A nanobody against an Aneurinibacillus Spo0E-like protein

An aspartate stands out on the target, the Spo0E-like sporulation regulatory protein of Aneurinibacillus: it places a negative charge on a helical face otherwise rich in leucine and valine. The binder is a 124-residue nanobody (VHH). All structures and binding outcomes described here are computed, not measured.

Target sequence: MGTNDKKQAEISHKIEIKRNKMISVAAYNNLNLLHPDVLKISQELDVLLVTLLKKQIGKQHKRNSF

Starting binder sequence: QVQLVESGGGLVQAGDSLRLACAASGITLGLSLTGWFRQAPGKEREYIARIGALAGNTYYADSVKGRYTISRDNAKNTAYLQMNSLKPEDTANYYCAAESLFRPFDPNNPFAYWGQGTQVTVSS

Backbone model:
């Protein structure tokens, strides 16, 4: 596994951990999706998703010149 | 079936404003990360703005910061990109894309749904 693939796998793992945590925190707070702790985790997820997307766009432009 | 449809593009003069819309069906944008992207002919697709799920935190690329504003109307399930002080270098095909925070993540496709695009042309 190359260095970029390892970093992508690490980010993907973090995303799934945080997504599951967000669901658990929401469930603990009676499915209140506006709870401050839920909002904080959703914002952290947004950052991780964009980080991975930027890596994917760069790879696609180099590989998918089509 | 999920569908994202961009609208509001057109031909304008430098200094003008445009408002793009991204109307969604089959996905709830209030539970999704929504991004705007653009691509000029012969150039790489550029990520330019996003609005987060739930509270809707926003972020902008430096190339558009201060000139563009992303927003979302949850009742209409529509995201908007207000573009002010347009320049000829803003000429591009503009796309919206979305990723639900409440589905298992696919690392090979971090934004699962894309619109067909709307063309913006800014003449000098």
């Amino acid at each position: 596994m190359g260095t970029n693939d390892k970093k992508q796998a690490e980010i993907s793992h973090k995303i799934e951990i945080k997504r599951n945590k967000m669901i658990s925190v929401a469930a603990y707070n009676n499915l209140n999706l506006l709870h401050p702790d839920v909002l904080k985790i959703s914002q952290e997820l947004d950052v991780l998703l964009v980080t991975l997307l930027k890596k994917q766009i760069g790879k696609q432009h180099k590989r998918n010149s089509f | 079936q999920v569908q994202l449809v961009e609208s509001g593009g057109g031909l304008v003069q430098a200094g003008d404003s445009l408002r793009l819309a991204c109307a969604a069906s089959g996905i709830t944008l209030g539970l999704s990360l929504t991004g705007w992207f653009r691509q000029a002919p012969g150039k790489e697709r550029e990520y330019i703005a996003r609005i987060g799920a739930l509270a809707g935190n926003t972020y902008y690329a430096d190339s558009v910061k201060g000139r563009y504003t992303i927003s979302r109307d949850n009742a209409k399930n529509t995201a908007y990109l207000q573009m002010n002080s347009l320049k000829p270098e803003d000429t591009a095909n503009y796309y919206c894309a979305a990723e639900s925070l409440f589905r298992p993540f696919d690392p090979n496709n971090p934004f699962a749904y894309w619109g067909q695009g709307t063309q913006v042309t800014v003449s000098s």

Numbering is sequential along each chain and follows no antibody scheme. In the starting design, the aspartate, target D46, lies against binder L33 in CDR1. CDR2 meets target L33, L39, S42 and Q43, while CDR3 spans target residues from Q8 to M22 on one side and from S42 to Q56 on the other. Binder framework residues F37, E44 and Y47 cover the stretch from target V50 to H61. Each trial modifies the working design, the best binder so far, and its substitutions are kept only if predicted binding improves.

Trial 1. The L33I/P107N variant is predicted to bind less tightly than the working design. Binder L33 originally rests on target D46 and L49, while binder P107 touches target S12 and makes a backbone hydrogen bond to Q8. The variant cannot be placed reliably on the target, so its contacts are unknown, and neither substitution can be blamed alone.

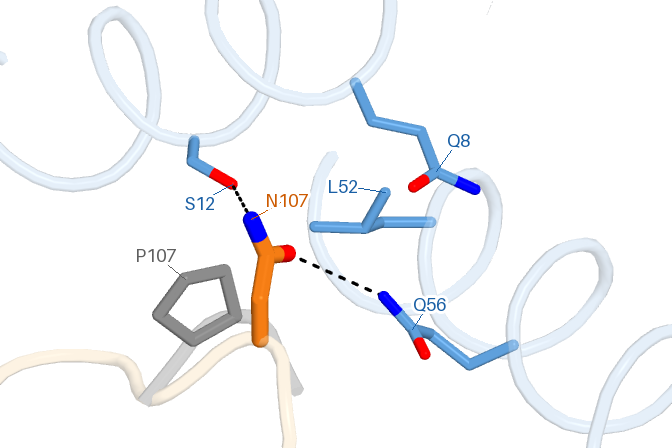
P107N with target Q8, S12, L52 and Q56; close-ups show the old side chain in gray, the new one in orange and target residues in blue. Throughout, dashed lines are the polar contacts of just the one model drawn; the description keeps to bonds found in a majority of the models.

Trial 2. P107V alone is expected to weaken the complex. No dependable model shows whether the contacts with target Q8 and S12 survive. Valine is nonpolar like proline but lacks the ring that restrains the backbone, so proline may help hold CDR3 in shape.

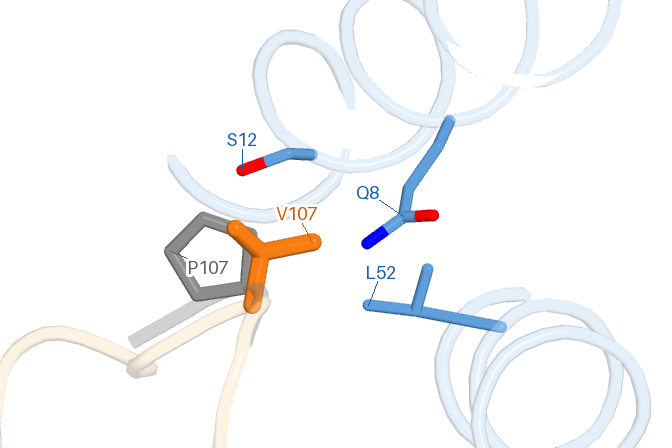
P107V with target Q8, S12 and L52.

Trial 3. For the F111M variant, predicted binding is impaired. Binder F111, in CDR3, lies against target L53, whereas the variant's placement is uncertain. A flexible methionine may be a poor substitute for a broad, rigid ring, although both are hydrophobic.

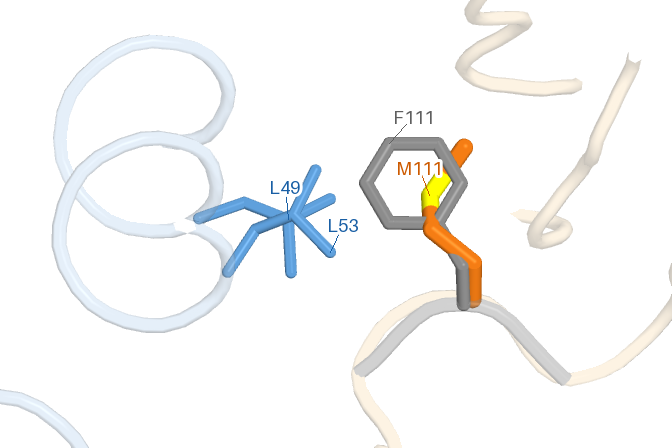
F111M with target L49 and L53.

Trial 4. With L54F included, the binder is expected to underperform the working design. Binder L54, in CDR2, fits among target L33, L39 and S42. The variant yields no trustworthy arrangement, and one possibility is that the larger, flat ring fits this patch less well than a branched leucine.

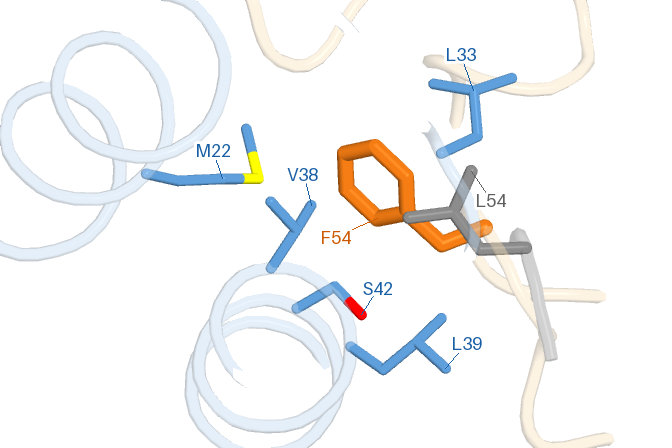
L54F with target M22, L33, V38, L39 and S42.

Trial 5. The P110F variant is predicted to bind about as tightly as the working design. This CDR3 position keeps target L53 and Q56 and exchanges L52 for L49. Elsewhere, binder R50 gains a salt bridge to target D46, while binder F37 and E99 lose target I57 and L49, respectively. Gains and losses appear to cancel, and proline stays.

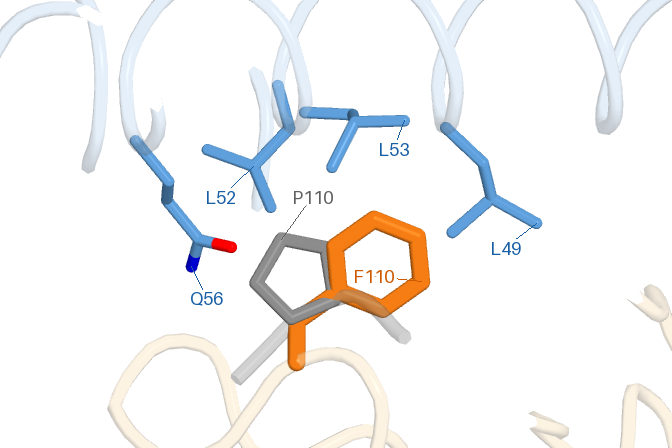
P110F with target L49, L52, L53 and Q56.

Trial 6. R50T is expected to strengthen the complex. Both side chains at this CDR2 position touch target V50. With threonine, binder Y59 reaches target D46 and binder F102 reaches target I23, although binder Y47 leaves target V50. A short, neutral residue plausibly suits the nonpolar valine better than a long, charged one. R50T enters the working design.

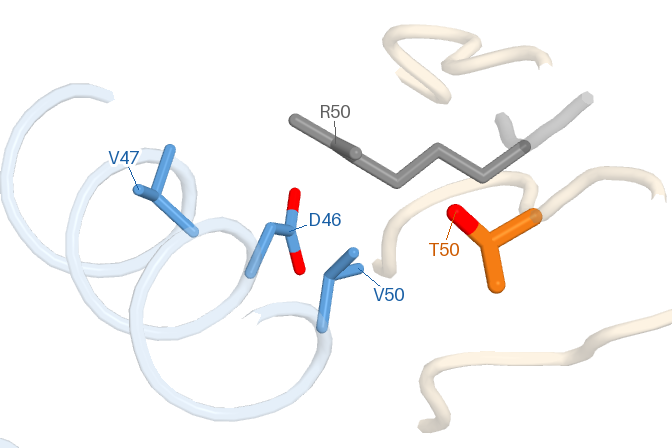
R50T with target D46, V47 and V50.

Trial 7. For the A53K variant, modelled binding is impaired. Binder A53, in CDR2, only grazes target S42 and D46. Lysine makes backbone hydrogen bonds to both, forms a salt bridge with target D46 and reaches M22. However, binder T50, N57 and E99 lose their packing, and binder E99, though now paired with target R19, approaches the like charge of D46. These costs may outweigh the new bonds.

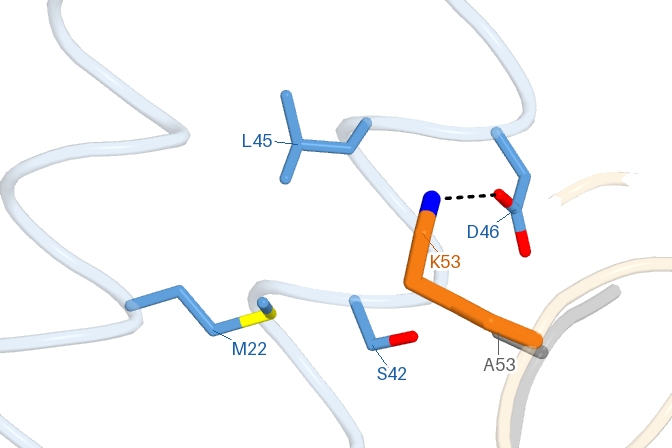
A53K with target M22, S42, L45 and D46.

Trial 8. With G52Y and P104Y included, the binder is expected to fall far below the working design. Binder G52, in CDR2, lightly brushes target D46, and binder P104, in CDR3, does the same at target E16 and R19. No reliable complex emerges for the variant. The rings may crowd the interface or distort loops shaped by glycine and proline, but their effects are not separated.

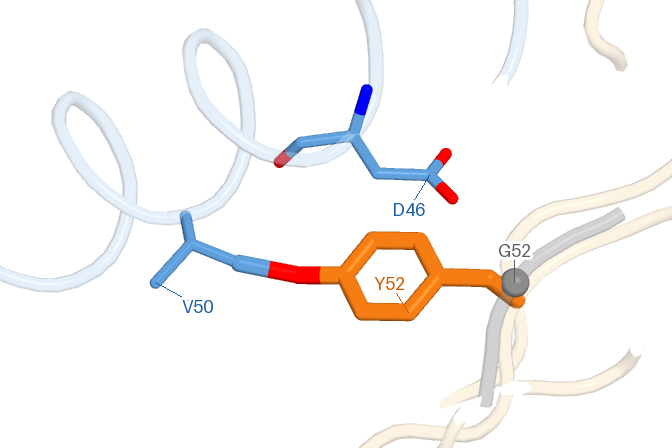
G52Y with target D46 and V50.

Trial 9. The N57G/R103Y variant is predicted to bind less tightly than the working design. In CDR2, glycine gives up the contact of binder N57 with target Q43. In CDR3, the backbone hydrogen bond from binder R103 to target R19 gives way to a glancing touch, and binder F105 loses its backbone bond to target E16. Losses in either loop could account for the decline.

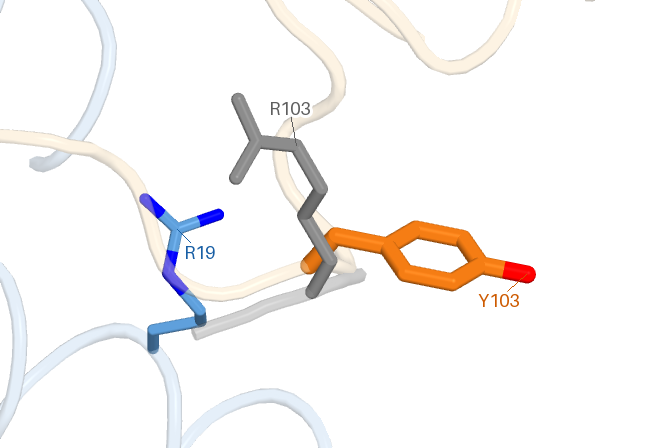
R103Y with target R19.

Trial 10. N57T and E99K together are expected to leave the strength of the complex about unchanged. Binder T57 hydrogen-bonds to target Q43, where asparagine only rests against it, while binder K99, in CDR3, loses the glutamate's contact with target L49 and finds no steady partner. The effects may offset each other or both be small. Neither substitution is kept.

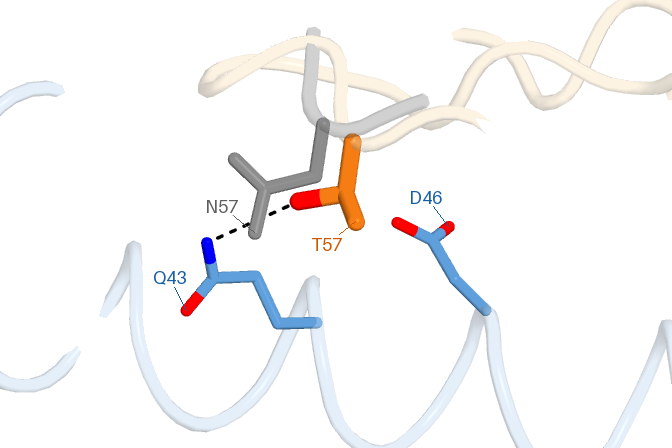
N57T with target Q43 and D46.

Trial 11. For the L54K variant, computed binding is impaired. Lysine keeps target L39 but trades L33 and S42 for L34, and the binder shifts on the target. Binder L31 and F111 gain contacts, while T50, N57 and E99 lose theirs. Taken with L54F, this suggests that the largely nonpolar patch favors both the shape and the neutrality of leucine.

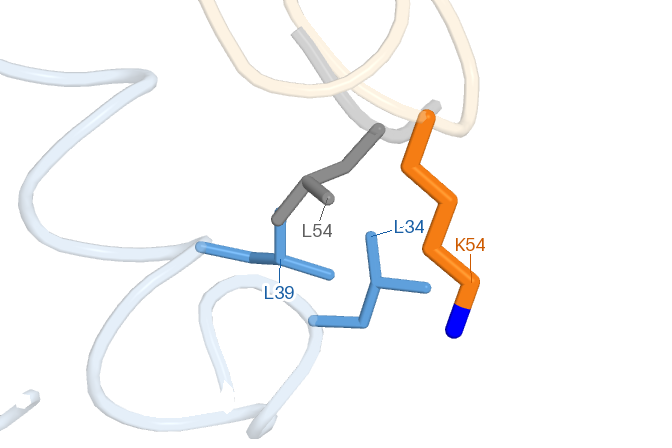
L54K with target L34 and L39, the old binder being laid onto the new pose.

Trial 12. With G52R included, the binder is expected to underperform the working design by a wide margin. Binder G52 sits at the edge of target D46, where a positive charge might seem attractive, yet the variant has no well-defined placement. Both variants that enlarge this position fare very poorly, suggesting that the loop needs glycine's small size or backbone freedom.

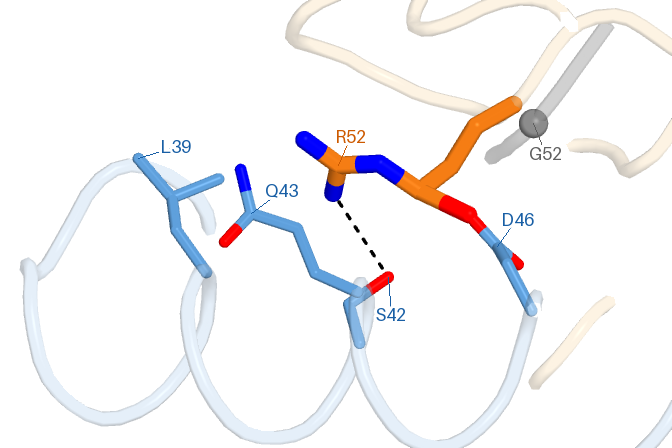
G52R with target L39, S42, Q43 and D46.

Trial 13. The L101Y/F111D variant is predicted to bind about as tightly as the working design. In CDR3, binder Y101 keeps leucine's contacts with target M22, S42 and L45, and adds L49, a hydrogen bond to D46 and a backbone bond to R19. Binder D111 touches target Q56 instead of L53, and binder F105 loses target I15, L49 and L52. Polar gains may be balanced by lost hydrophobic packing, and the pair is not kept.

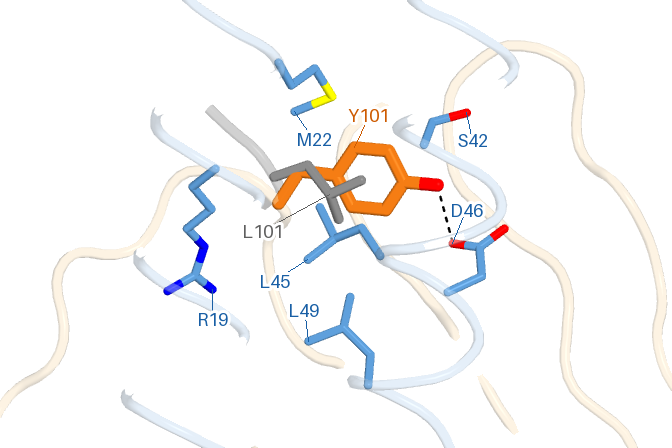
L101Y with target R19, M22, S42, L45, D46 and L49.

Trial 14. R103Q and F105I, both in CDR3, are expected to leave the complex about as stable as before. Binder Q103 loses the backbone hydrogen bond to target R19. Binder I105 retains target I15 and L49 but gives up S12, L52 and the backbone bond to E16. The contacts do not explain why these losses cost so little, and the working design stays the same.

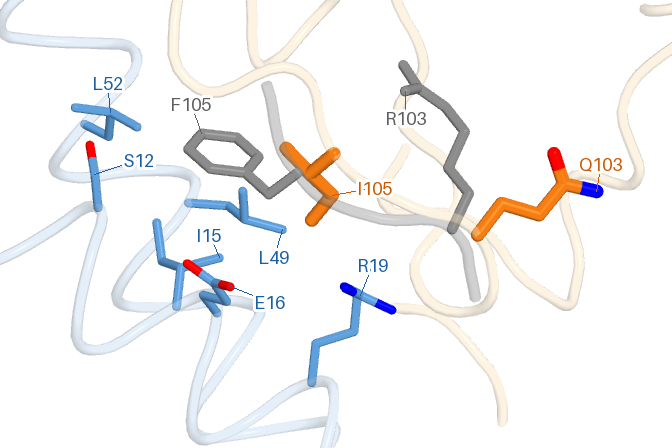
F105I and R103Q with target S12, I15, E16, R19, L49 and L52.

Trial 15. For the Y59R/L101R variant, predicted binding is improved. Binder R101 still lies along target M22 and L45, as leucine does, but adds a salt bridge to D46 and hydrogen bonds to the side chain and backbone of S42. Arginine's nonpolar stem and charged tip match this mixed surface. In CDR2, binder R59 leaves the tyrosine's place against target D46 and only skims V47. The contacts point to R101, but the trial does not isolate it. Both substitutions join R50T in the working design.

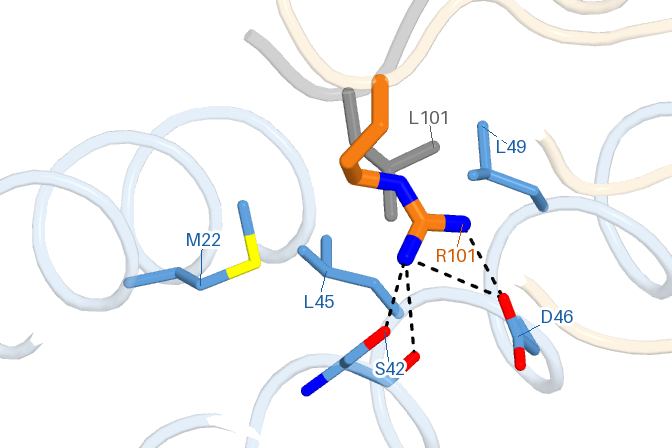
L101R with target M22, S42, L45, D46 and L49.

Trial 16. With R101W included, the binder is expected to trail the working design. Tryptophan keeps target M22 and L45, adds I15, R19 and L49, and hydrogen-bonds to D46. It loses the salt bridge and the bonds to target S42, and binder F37 and T50 also lose contacts. Broader packing apparently does not make up for arginine's polar interactions.

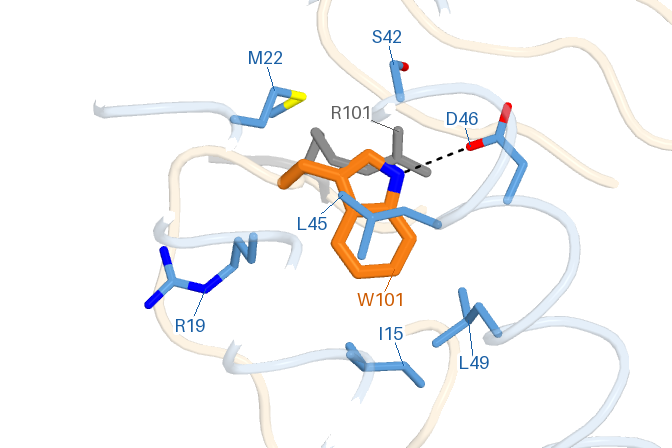
R101W with target I15, R19, M22, S42, L45, D46 and L49.

Trial 17. The T50W variant is predicted to bind less tightly than the working design. Threonine touches only target V50, whereas tryptophan also spreads over D46 and V47, and binder Y47 loses its hold on target V50. The bulky ring may crowd its neighbors or shield target D46 from water without supplying a polar partner.

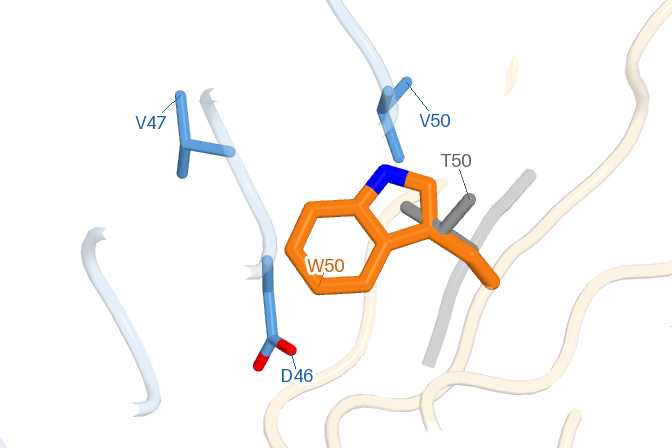
T50W with target D46, V47 and V50.

Trial 18. T50N is expected to strengthen the complex. Asparagine touches target V50 just as threonine does, so the local contact does not explain the gain. Elsewhere, binder R45, R59 and F105 gain packing against target I57, V47 and L52, respectively, which may reflect a better overall fit. N50 replaces T50 in the working design.

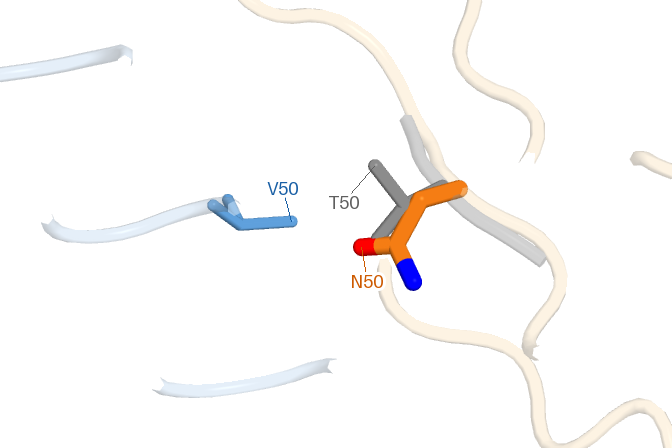
T50N with target V50.

Trial 19. For the P110I variant, predicted binding is severely impaired. Isoleucine keeps proline's contacts with target L52, L53 and Q56 and adds L49, but binder R45, A55 and R59 lose target I57, L39 and V47, respectively. These changes do not readily explain so large a drop. Since phenylalanine is tolerated here in the starting design, the cause may be isoleucine's branching close to the backbone, or the different background. Proline is retained.

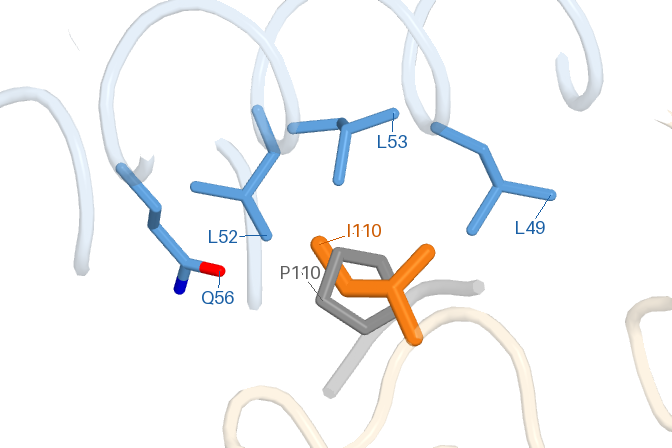
P110I with target L49, L52, L53 and Q56.

The best design overall comes from trial 18 and carries R50N, Y59R and L101R relative to the start. It is predicted to bind far better than the starting design, and its interface is modelled with confidence.

Final binder sequence: QVQLVESGGGLVQAGDSLRLACAASGITLGLSLTGWFRQAPGKEREYIANIGALAGNTRYADSVKGRYTISRDNAKNTAYLQMNSLKPEDTANYYCAAESRFRPFDPNNPFAYWGQGTQVTVSS

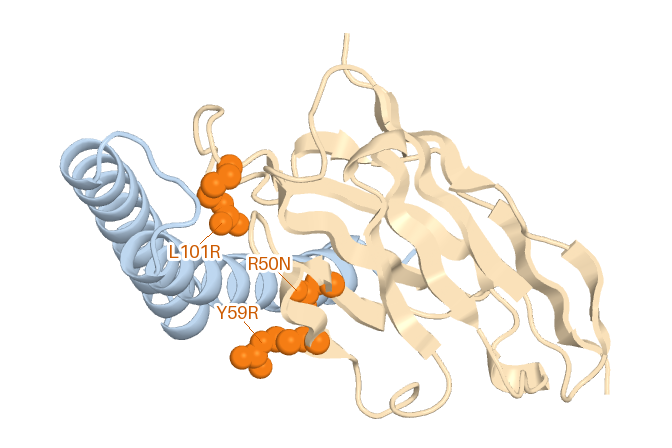
The whole final complex, with the target in pale blue, the binder in pale orange and the side chains that differ from the start as orange spheres.

The predictions favor a binder that covers the target's hydrophobic helical face while giving target D46 a well-placed partner. Arginine at binder position 101 does both, lying across target M22 and L45 and bonding to S42 and D46. It arrives together with binder R59, which ends up against target V47 and whose separate contribution is unknown. At binder position 50, facing target V50, a compact, neutral, polar side chain is favored: asparagine ranks above threonine, and threonine above arginine or tryptophan.

The rest of the modelled interface is largely nonpolar. It favors leucine at binder position 54, against target L33 and L39, and phenylalanine over methionine at binder position 111, against target L53. Binder L33, F37, Y47, F102, F105 and P110 extend this cover, although position 105 tolerates isoleucine alongside R103Q. Binder G52 and P107 are best retained, probably for fit and loop shape.

The predictions disfavor large side chains at binder positions 50 and 52, lysine at 53 or 54, phenylalanine at 54 and isoleucine at 110. Added contacts alone are a poor guide: binder K53 pairs with target D46, and binder W50 and W101 each touch more of the target, yet all lower predicted binding while disturbing contacts elsewhere.